The target is photoactive yellow protein.

Target sequence: MMSFVTAEIDSGLATLSREAADAADFGIVKVDDEGKIELYNKYEAELAGVTPAAAEGRNFFTEIAPCTNNKLFHGRFKSGVEADELDTEFNYTFTYKLRPTNVAIRLKRDKESKSNWVFVKKK

Starting nanobody, numbered sequentially along the chain: QVQLQESGGGLVQPGGSLRLSCAASGFTFSSYYMSWVRQAPGEGREWVSSISPDGALTWYADSVKGRFTIARDNVKNTLYLLMDSLKSDDTAVYYCAKADYDDYGGYTIYWGQGTQVTVSS

In silico complex, binder last:
Amino acid sequence: MMSFVTAEIDSGLATLSREAADAADFGIVKVDDEGKIELYNKYEAELAGVTPAAAEGRNFFTEIAPCTNNKLFHGRFKSGVEADELDTEFNYTFTYKLRPTNVAIRLKRDKESKSNWVFVKKK
Amino acid sequence: QVQLQESGGGLVQPGGSLRLSCAASGFTFSSYYMSWVRQAPGEGREWVSSISPDGALTWYADSVKGRFTIARDNVKNTLYLLMDSLKSDDTAVYYCAKADYDDYGGYTIYWGQGTQVTVSS
Repeated sequence: MMSFVTAEIDSGLATLSREAADAADFGIVKVDDEGKIELYNKYEAELAGVTPAAAEGRNFFTEIAPCTNNKLFHGRFKSGVEADELDTEFNYTFTYKLRPTNVAIRLKRDKESKSNWVFVKKK
Repeated sequence: QVQLQESGGGLVQPGGSLRLSCAASGFTFSSYYMSWVRQAPGEGREWVSSISPDGALTWYADSVKGRFTIARDNVKNTLYLLMDSLKSDDTAVYYCAKADYDDYGGYTIYWGQGTQVTVSS
């Protein structure tokens, strides 16, 4: 019981389609090394109150989810990208819409595709 | 010390319009997301709208989408809420709000004193 991310998604990140990401019952956000959003699924869009189209192309940490722009969350991401090694899980409180929401977080870097992922599940 | 001072509330008829202002001081206004929250009598606080530091991103509660517009003036350190097509359900005290985030996942939300909006026939 280590992760809410399904094995199918976890093992297939290099080729994960938008359709598959949108079918998940958890948030899936693909970002580049600087945090710019490349894929933002429907679950996360509903949680944040922003459409995938409005979120994609913007920075996750500094623009879409400023509650994550700190040493704990954004800092772990940066360190992981720099080290080319990121797979960590932790609990967090998002404050989208000034509404505290307890979530489980997984940050993962897929070395094969050099892609970075933020996974979010409401608790 | 963070200070938020709301103004511009009043009594209006249904279908009317109002513009709320929030004067901000004690922090670098242009660096922070800002929000409007409202509280109707006997109810909890309801988030209404938020705006990014540069004004490029805005968010609205479904109940106000298409009727309210959030805006900011970073030169004057002022947040605005332009309310059109007002309904009796919009009757509430409206608060300007800002959240601070620390390095460890903690947060503090600062509020102004509020401004009363009353929509009645």

All structures and outcomes here are computed predictions of the interface, and none has been tested experimentally.

## Round 1: position 57

The CDR2 mutation p.Leu57Phe is predicted to be neutral, so the starting design remains the running best. The ring keeps leucine's contact with target Arg58 and also reaches Ile64. Small gains appear elsewhere, but binder Trp59 loses its hold on target Ala48 and Gly49, which may cancel the benefit.

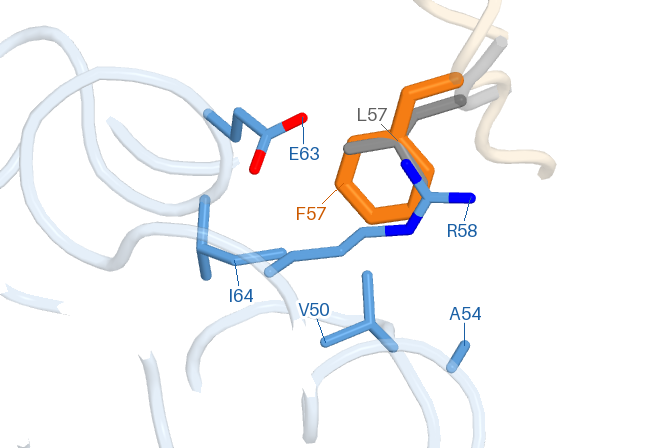
Mutation p.Leu57Phe, with the old side chain gray, the new one orange, and target Val50, Ala54, Arg58, Glu63 and Ile64 blue. The close-ups each come from a single predicted structure, whose polar contacts are dashed; the text goes by what most predictions agree on, which may be fewer bonds.

## Round 2: positions 33 and 103

Together, p.Tyr33Gly and p.Asp103Glu are predicted to be tolerated, with no gain to carry forward. Glycine gives up the tyrosine's packing against target Glu63 and Pro66 and its hydrogen bond to the Glu63 backbone. The new glutamate engages target Lys71 and Leu72 much as aspartate does. That a whole ring can go suggests binder Tyr33 contributes little overall.

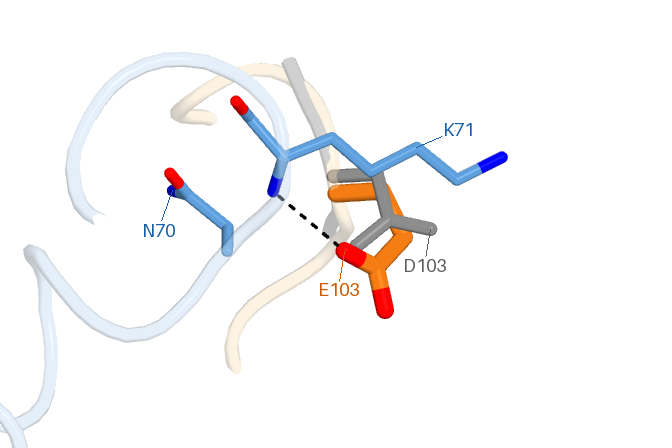
Mutation p.Asp103Glu beside target Asn70 and Lys71.

## Round 3: positions 101, 105 and 109

With p.Tyr101Phe, p.Gly105Tyr and p.Ile109Phe, the modelled interface deteriorates sharply. The binder cannot be placed reliably, so we have only the old contacts to go on. Binder Tyr101 hydrogen-bonds to target Thr95, Gly105 grazes target Asn70, Leu72 and Tyr92, and Ile109 rests on target Leu98. Either the missing hydroxyl or the added bulk could be responsible.

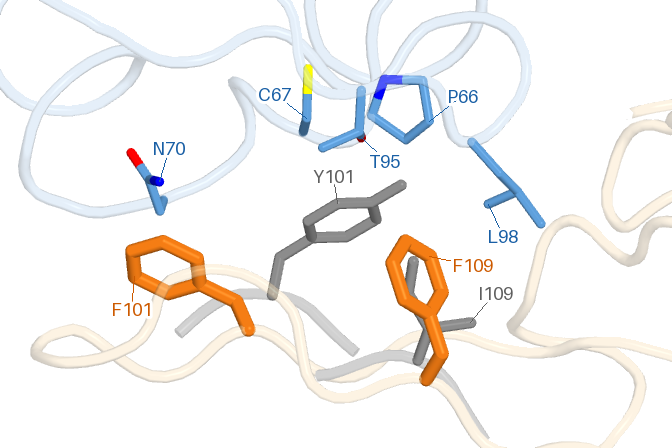
Mutations p.Tyr101Phe and p.Ile109Phe laid onto the earlier pose, with target Pro66, Cys67, Asn70, Thr95 and Leu98.

## Round 4: position 107

On its own, p.Tyr107Asn is predicted to be deleterious. The CDR3 tyrosine lies across target Thr95 and Pro100, whereas asparagine hardly reaches Thr95, and binder Tyr101 stops packing against that threonine too. This patch probably needs a larger, less polar side chain to cover it.

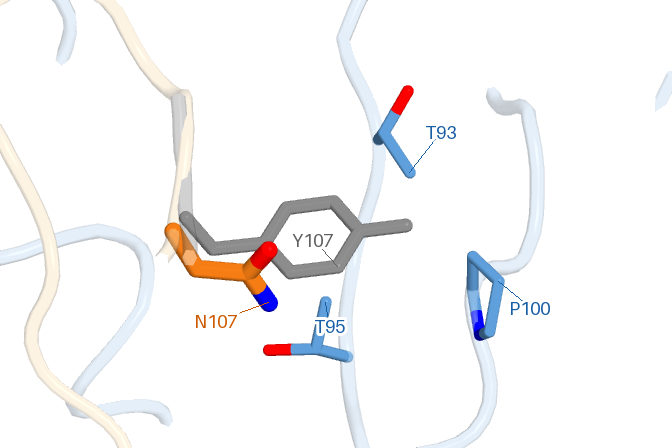
Mutation p.Tyr107Asn near target Thr93, Thr95 and Pro100.

## Round 5: positions 57, 102 and 103

The combination of p.Leu57Lys, p.Asp102Gly and p.Asp103Met is predicted to be severely damaging. No dependable binding geometry emerges. In the running best, Leu57 meets target Arg58, while the two aspartates hydrogen-bond along target Asn70 to Leu72, largely through backbone atoms. Lysine might repel the arginine and glycine might loosen CDR3, but the effects cannot be separated.

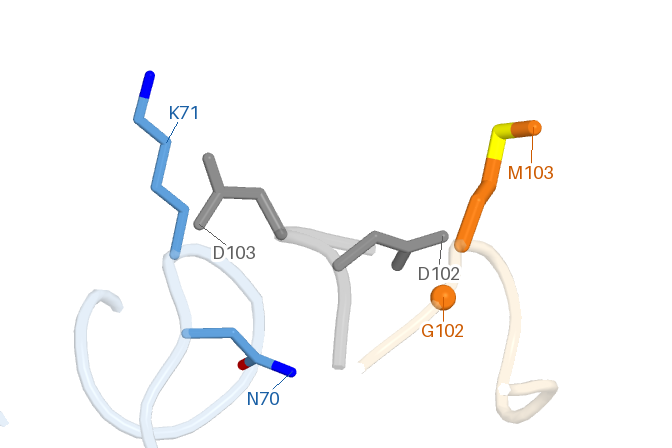
Mutations p.Asp103Met and p.Asp102Gly superposed on the earlier pose, beside target Asn70 and Lys71.

## Round 6: position 33

With p.Tyr33Glu in CDR1, the modelled interface improves, and this becomes the running best. The residue leaves target Glu63 and Pro66 to hydrogen-bond with the backbone of target Lys97. Binder Pro53 takes up packing on Pro66, and binder Tyr107 reaches target Thr93, although binder Trp59, Tyr101 and Asp103 each give up some contact. Since removing the ring brings no evident gain in round 2, the likely advantage is a carboxylate long enough to accept a hydrogen bond from the target's main chain.

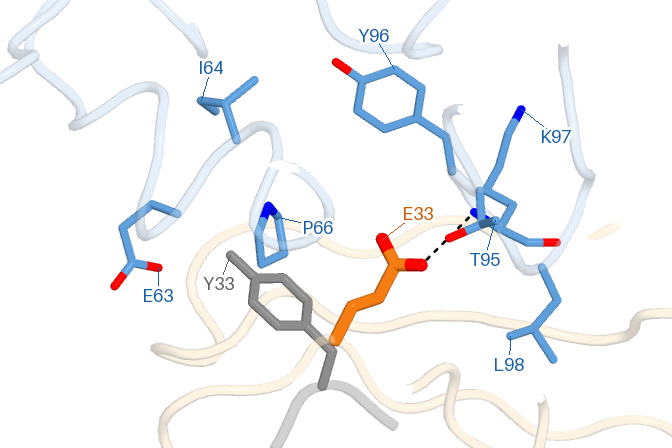
Mutation p.Tyr33Glu among target residues including Glu63, Pro66 and Lys97.

## Round 7: positions 57 and 101

Pairing p.Leu57Arg with p.Tyr101Thr is predicted to be strongly deleterious. Arginine loses leucine's contact with target Arg58, as might be expected of like charges. Threonine touches target Lys97 instead of reproducing the tyrosine's packing on Cys67 and Thr95 and its hydrogen bond to Thr95. Either loss could account for the decline.

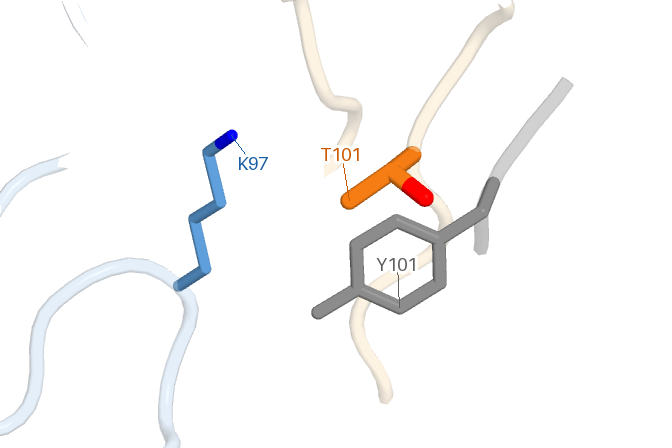
Mutation p.Tyr101Thr near target Lys97, with the old binder laid onto the new pose.

## Round 8: position 53

After p.Pro53His in CDR2, the modelled interface deteriorates. Proline sits against target Glu63 and Pro66, but histidine only brushes Arg58 and Glu63. Binder Glu33 and Trp47 gain contacts around target Lys97, while binder Tyr101 loses its hydrogen bond to target Thr95 and binder Tyr107 comes away from target Thr93 and Pro100. The compact proline seems to seat the binder in a way that suits CDR3.

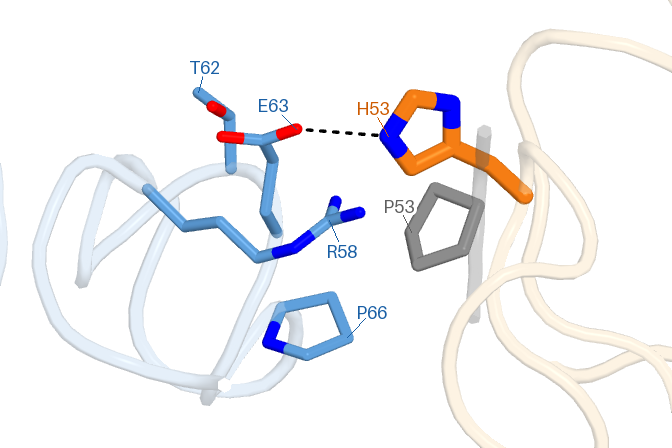
Mutation p.Pro53His with target Arg58, Thr62, Glu63 and Pro66.

## Round 9: positions 33, 50 and 103

Introducing p.Glu33Ser, p.Ser50Gln and p.Asp103Trp is predicted to be very damaging. The grip on target Lys97 suffers: serine at 33 lacks the hydrogen bond to its backbone, and glutamine at 50 only skims a residue that Ser50 packs against. Tryptophan keeps contact with target Lys71 and adds Asn70, but binder Tyr101 no longer packs on target Thr95. The loosening around Lys97 is a plausible cause, though not an isolated one.

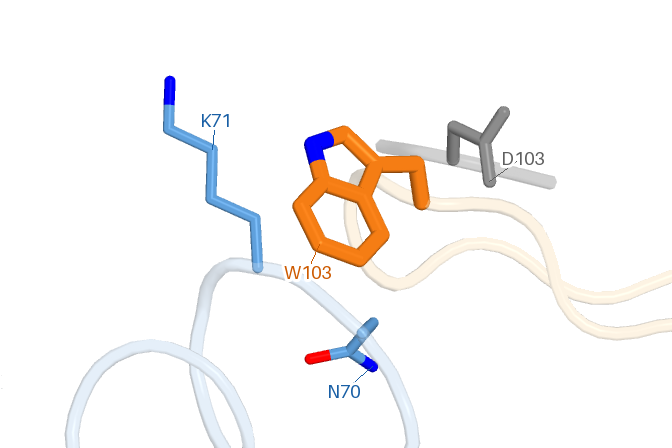
Mutation p.Asp103Trp beside target Asn70 and Lys71, with the old binder superposed on the new pose.

## Round 10: positions 31, 54 and 57

The set p.Ser31Asp, p.Asp54Gly and p.Leu57Phe is predicted to be advantageous, and all three join the running best. Residue 31 stays at the fringe of target Pro66. Glycine at 54 removes a negative charge close to target Glu63. Phenylalanine extends the contact with target Arg58 across Val50, Ala54 and Ile64, and binder Trp59 also reaches Val50. Reduced repulsion and broader hydrophobic packing could both help. Phenylalanine alone is neutral in round 1, so any benefit from it probably depends on the surrounding changes.

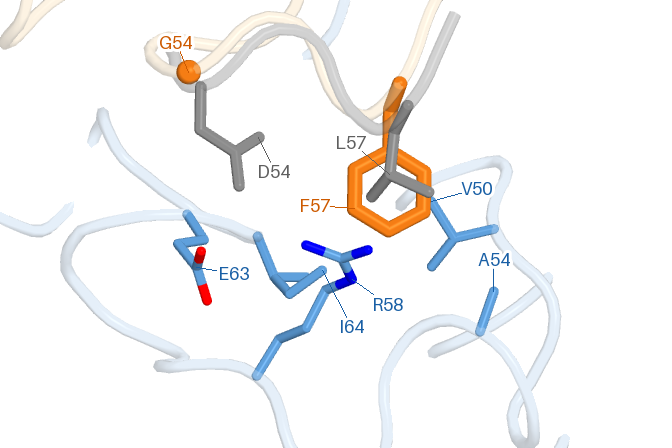
Mutations p.Leu57Phe and p.Asp54Gly with target Val50, Ala54, Arg58, Glu63 and Ile64.

## Round 11: positions 33 and 97

Under p.Glu33Leu and p.Ala97Met, the modelled interface deteriorates badly. Leucine packs against target Pro66, but its side chain cannot hydrogen-bond to the Lys97 backbone. Methionine makes fuller contact with target Leu98 than alanine does, yet binder Ser35 loses that same leucine, and binder Ser50 and Trp59 shed interactions too. This fits a role for the Glu33 hydrogen bond, although crowding by methionine may contribute.

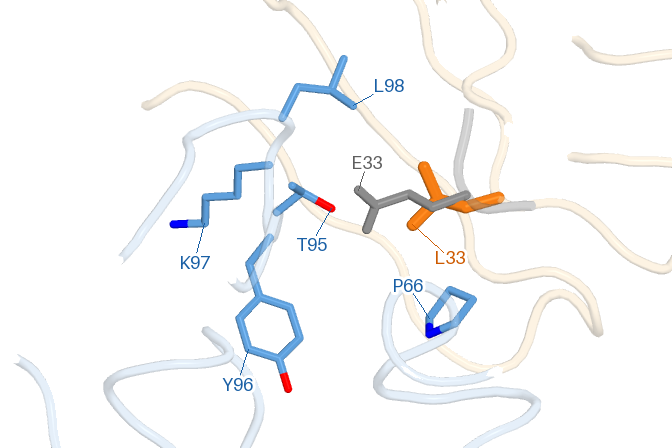
Mutation p.Glu33Leu near target Pro66 and the stretch from Thr95 to Leu98.

## Round 12: positions 106 and 108

In CDR3, p.Gly106Lys and p.Thr108Arg are predicted to be beneficial, and both are carried forward. Neither position makes a persistent contact with the target before or after, so the contacts do not explain the gain. An effect on the shape or charge of this acidic loop is possible, but speculative.

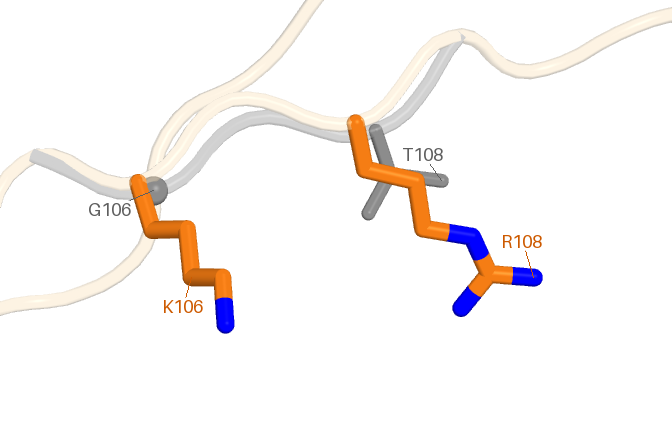
Mutations p.Gly106Lys and p.Thr108Arg, with no target residue near enough to be drawn.

## Round 13: positions 33, 104 and 107

Combining p.Glu33Gly, p.Tyr104Asp and p.Tyr107Leu is predicted to be highly deleterious. The resulting complex is too uncertain to read contacts from. The mutations remove the side chain that bonds to target Lys97, put a charge where tyrosine grazes target Leu72, and replace the ring covering target Thr93, Thr95 and Pro100. Loss of binder Glu33 is again a suspect, as in rounds 9 and 11, but always in company.

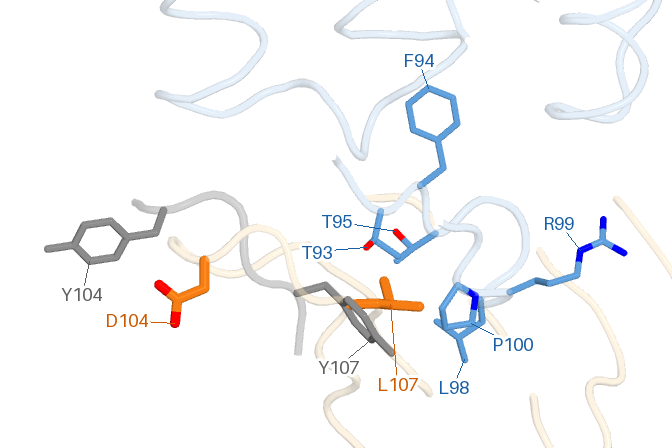
Mutations p.Tyr107Leu and p.Tyr104Asp laid onto the earlier pose, with target residues including Thr93, Thr95, Leu98 and Pro100.

## Round 14: positions 98, 107 and 109

With p.Lys98Gly, p.Tyr107Phe and p.Ile109Val, the modelled interface is essentially unchanged, and the running best stands. Phenylalanine covers target Thr93, Thr95 and Pro100 as tyrosine does, suggesting that the hydroxyl is dispensable. Valine preserves the packing on target Leu98, which binder residue 98 scarcely reaches in either form.

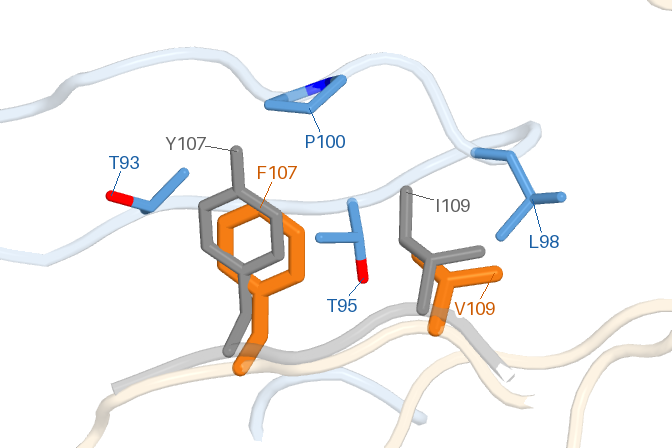
Mutations p.Tyr107Phe and p.Ile109Val against target Thr93, Thr95, Leu98 and Pro100.

## Round 15: position 99

The single CDR3 mutation p.Ala99Leu is predicted to be severely damaging. Leucine retains alanine's contact with target Thr95 and adds Leu98. However, binder Ile109 loses that leucine, binder Ser50 loses target Lys97, and binder Tyr101 loses its hydrogen bond to the target's Thr95 backbone. Despite some new packing elsewhere, the larger side chain appears to displace neighbours that already fit well.

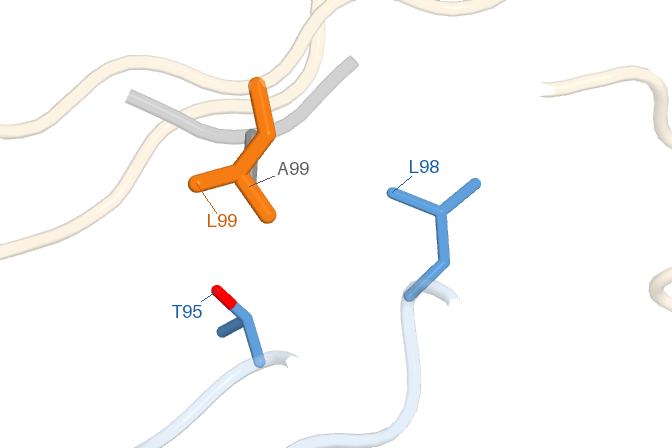
Mutation p.Ala99Leu beside target Thr95 and Leu98.

## Round 16: positions 106 and 107

The pair p.Lys106Glu and p.Tyr107Leu is predicted to be tolerated, but does not replace the running best. Residue 106 still has no lasting target contact, and its positive charge seems inessential. Leucine keeps target Thr95 and Pro100 while losing Thr93. The Ser50 and Tyr101 interactions lost in round 15 go here too, so those losses alone are unlikely to explain that decline. Leucine at 107 likewise seems insufficient to explain round 13.

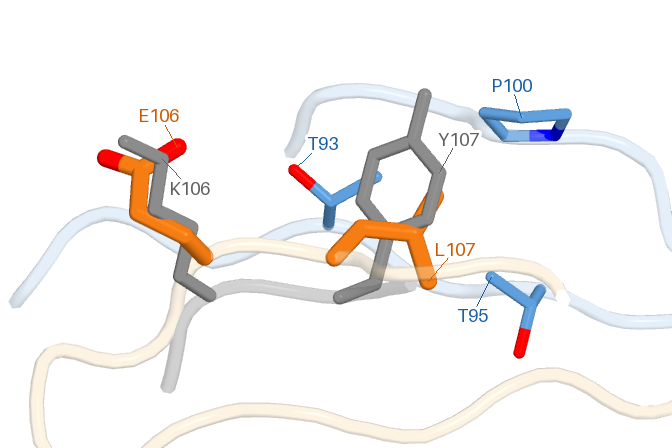
Mutations p.Tyr107Leu and p.Lys106Glu with target Thr93, Thr95 and Pro100.

## The overall best and what the target favors

The overall best is the round 12 design, carrying p.Ser31Asp, p.Tyr33Glu, p.Asp54Gly, p.Leu57Phe, p.Gly106Lys and p.Thr108Arg. Its interface is confidently modelled and predicted to be far better than the starting one.

Final sequence: QVQLQESGGGLVQPGGSLRLSCAASGFTFSDYEMSWVRQAPGEGREWVSSISPGGAFTWYADSVKGRFTIARDNVKNTLYLLMDSLKSDDTAVYYCAKADYDDYGKYRIYWGQGTQVTVSS

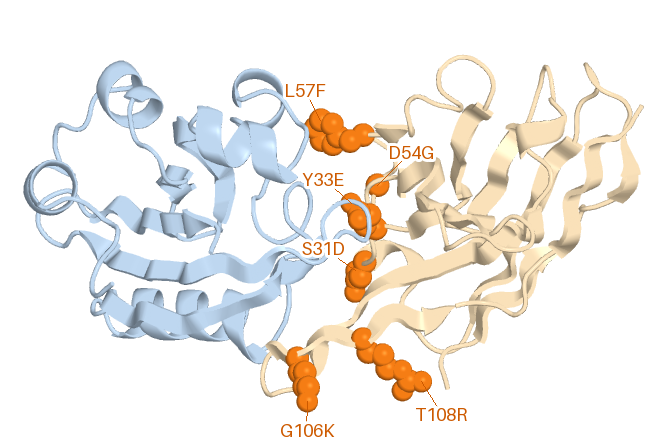
The whole final complex, with the target pale blue, the binder pale orange and side chains that differ from the start as orange spheres.

The predictions favor a binder built around target Thr93 to Pro100. Glutamate at binder position 33 bonds to the backbone of target Lys97, supported by binder Trp47, Ser50 and Trp59, while binder Ser35, Ile109 and Trp111 surround target Leu98. Valine also serves at 109. Binder Tyr101 packs on target Cys67, Tyr92 and Thr95 and hydrogen-bonds to Thr93 and Thr95. It looks worth keeping, although it is only ever replaced alongside other mutations. Binder position 107 favors sizeable hydrophobic surface, from tyrosine, phenylalanine or leucine.

In CDR2, the favored arrangement has proline at 53 against target Pro66, no acid at 54 near target Glu63, and phenylalanine at 57 over target Val50, Ala54, Arg58 and Ile64, with the last two supported only in combination. The predictions argue against leucine's bulk at 99, histidine at 53, a short polar residue at 107 and, less directly, giving up Glu33.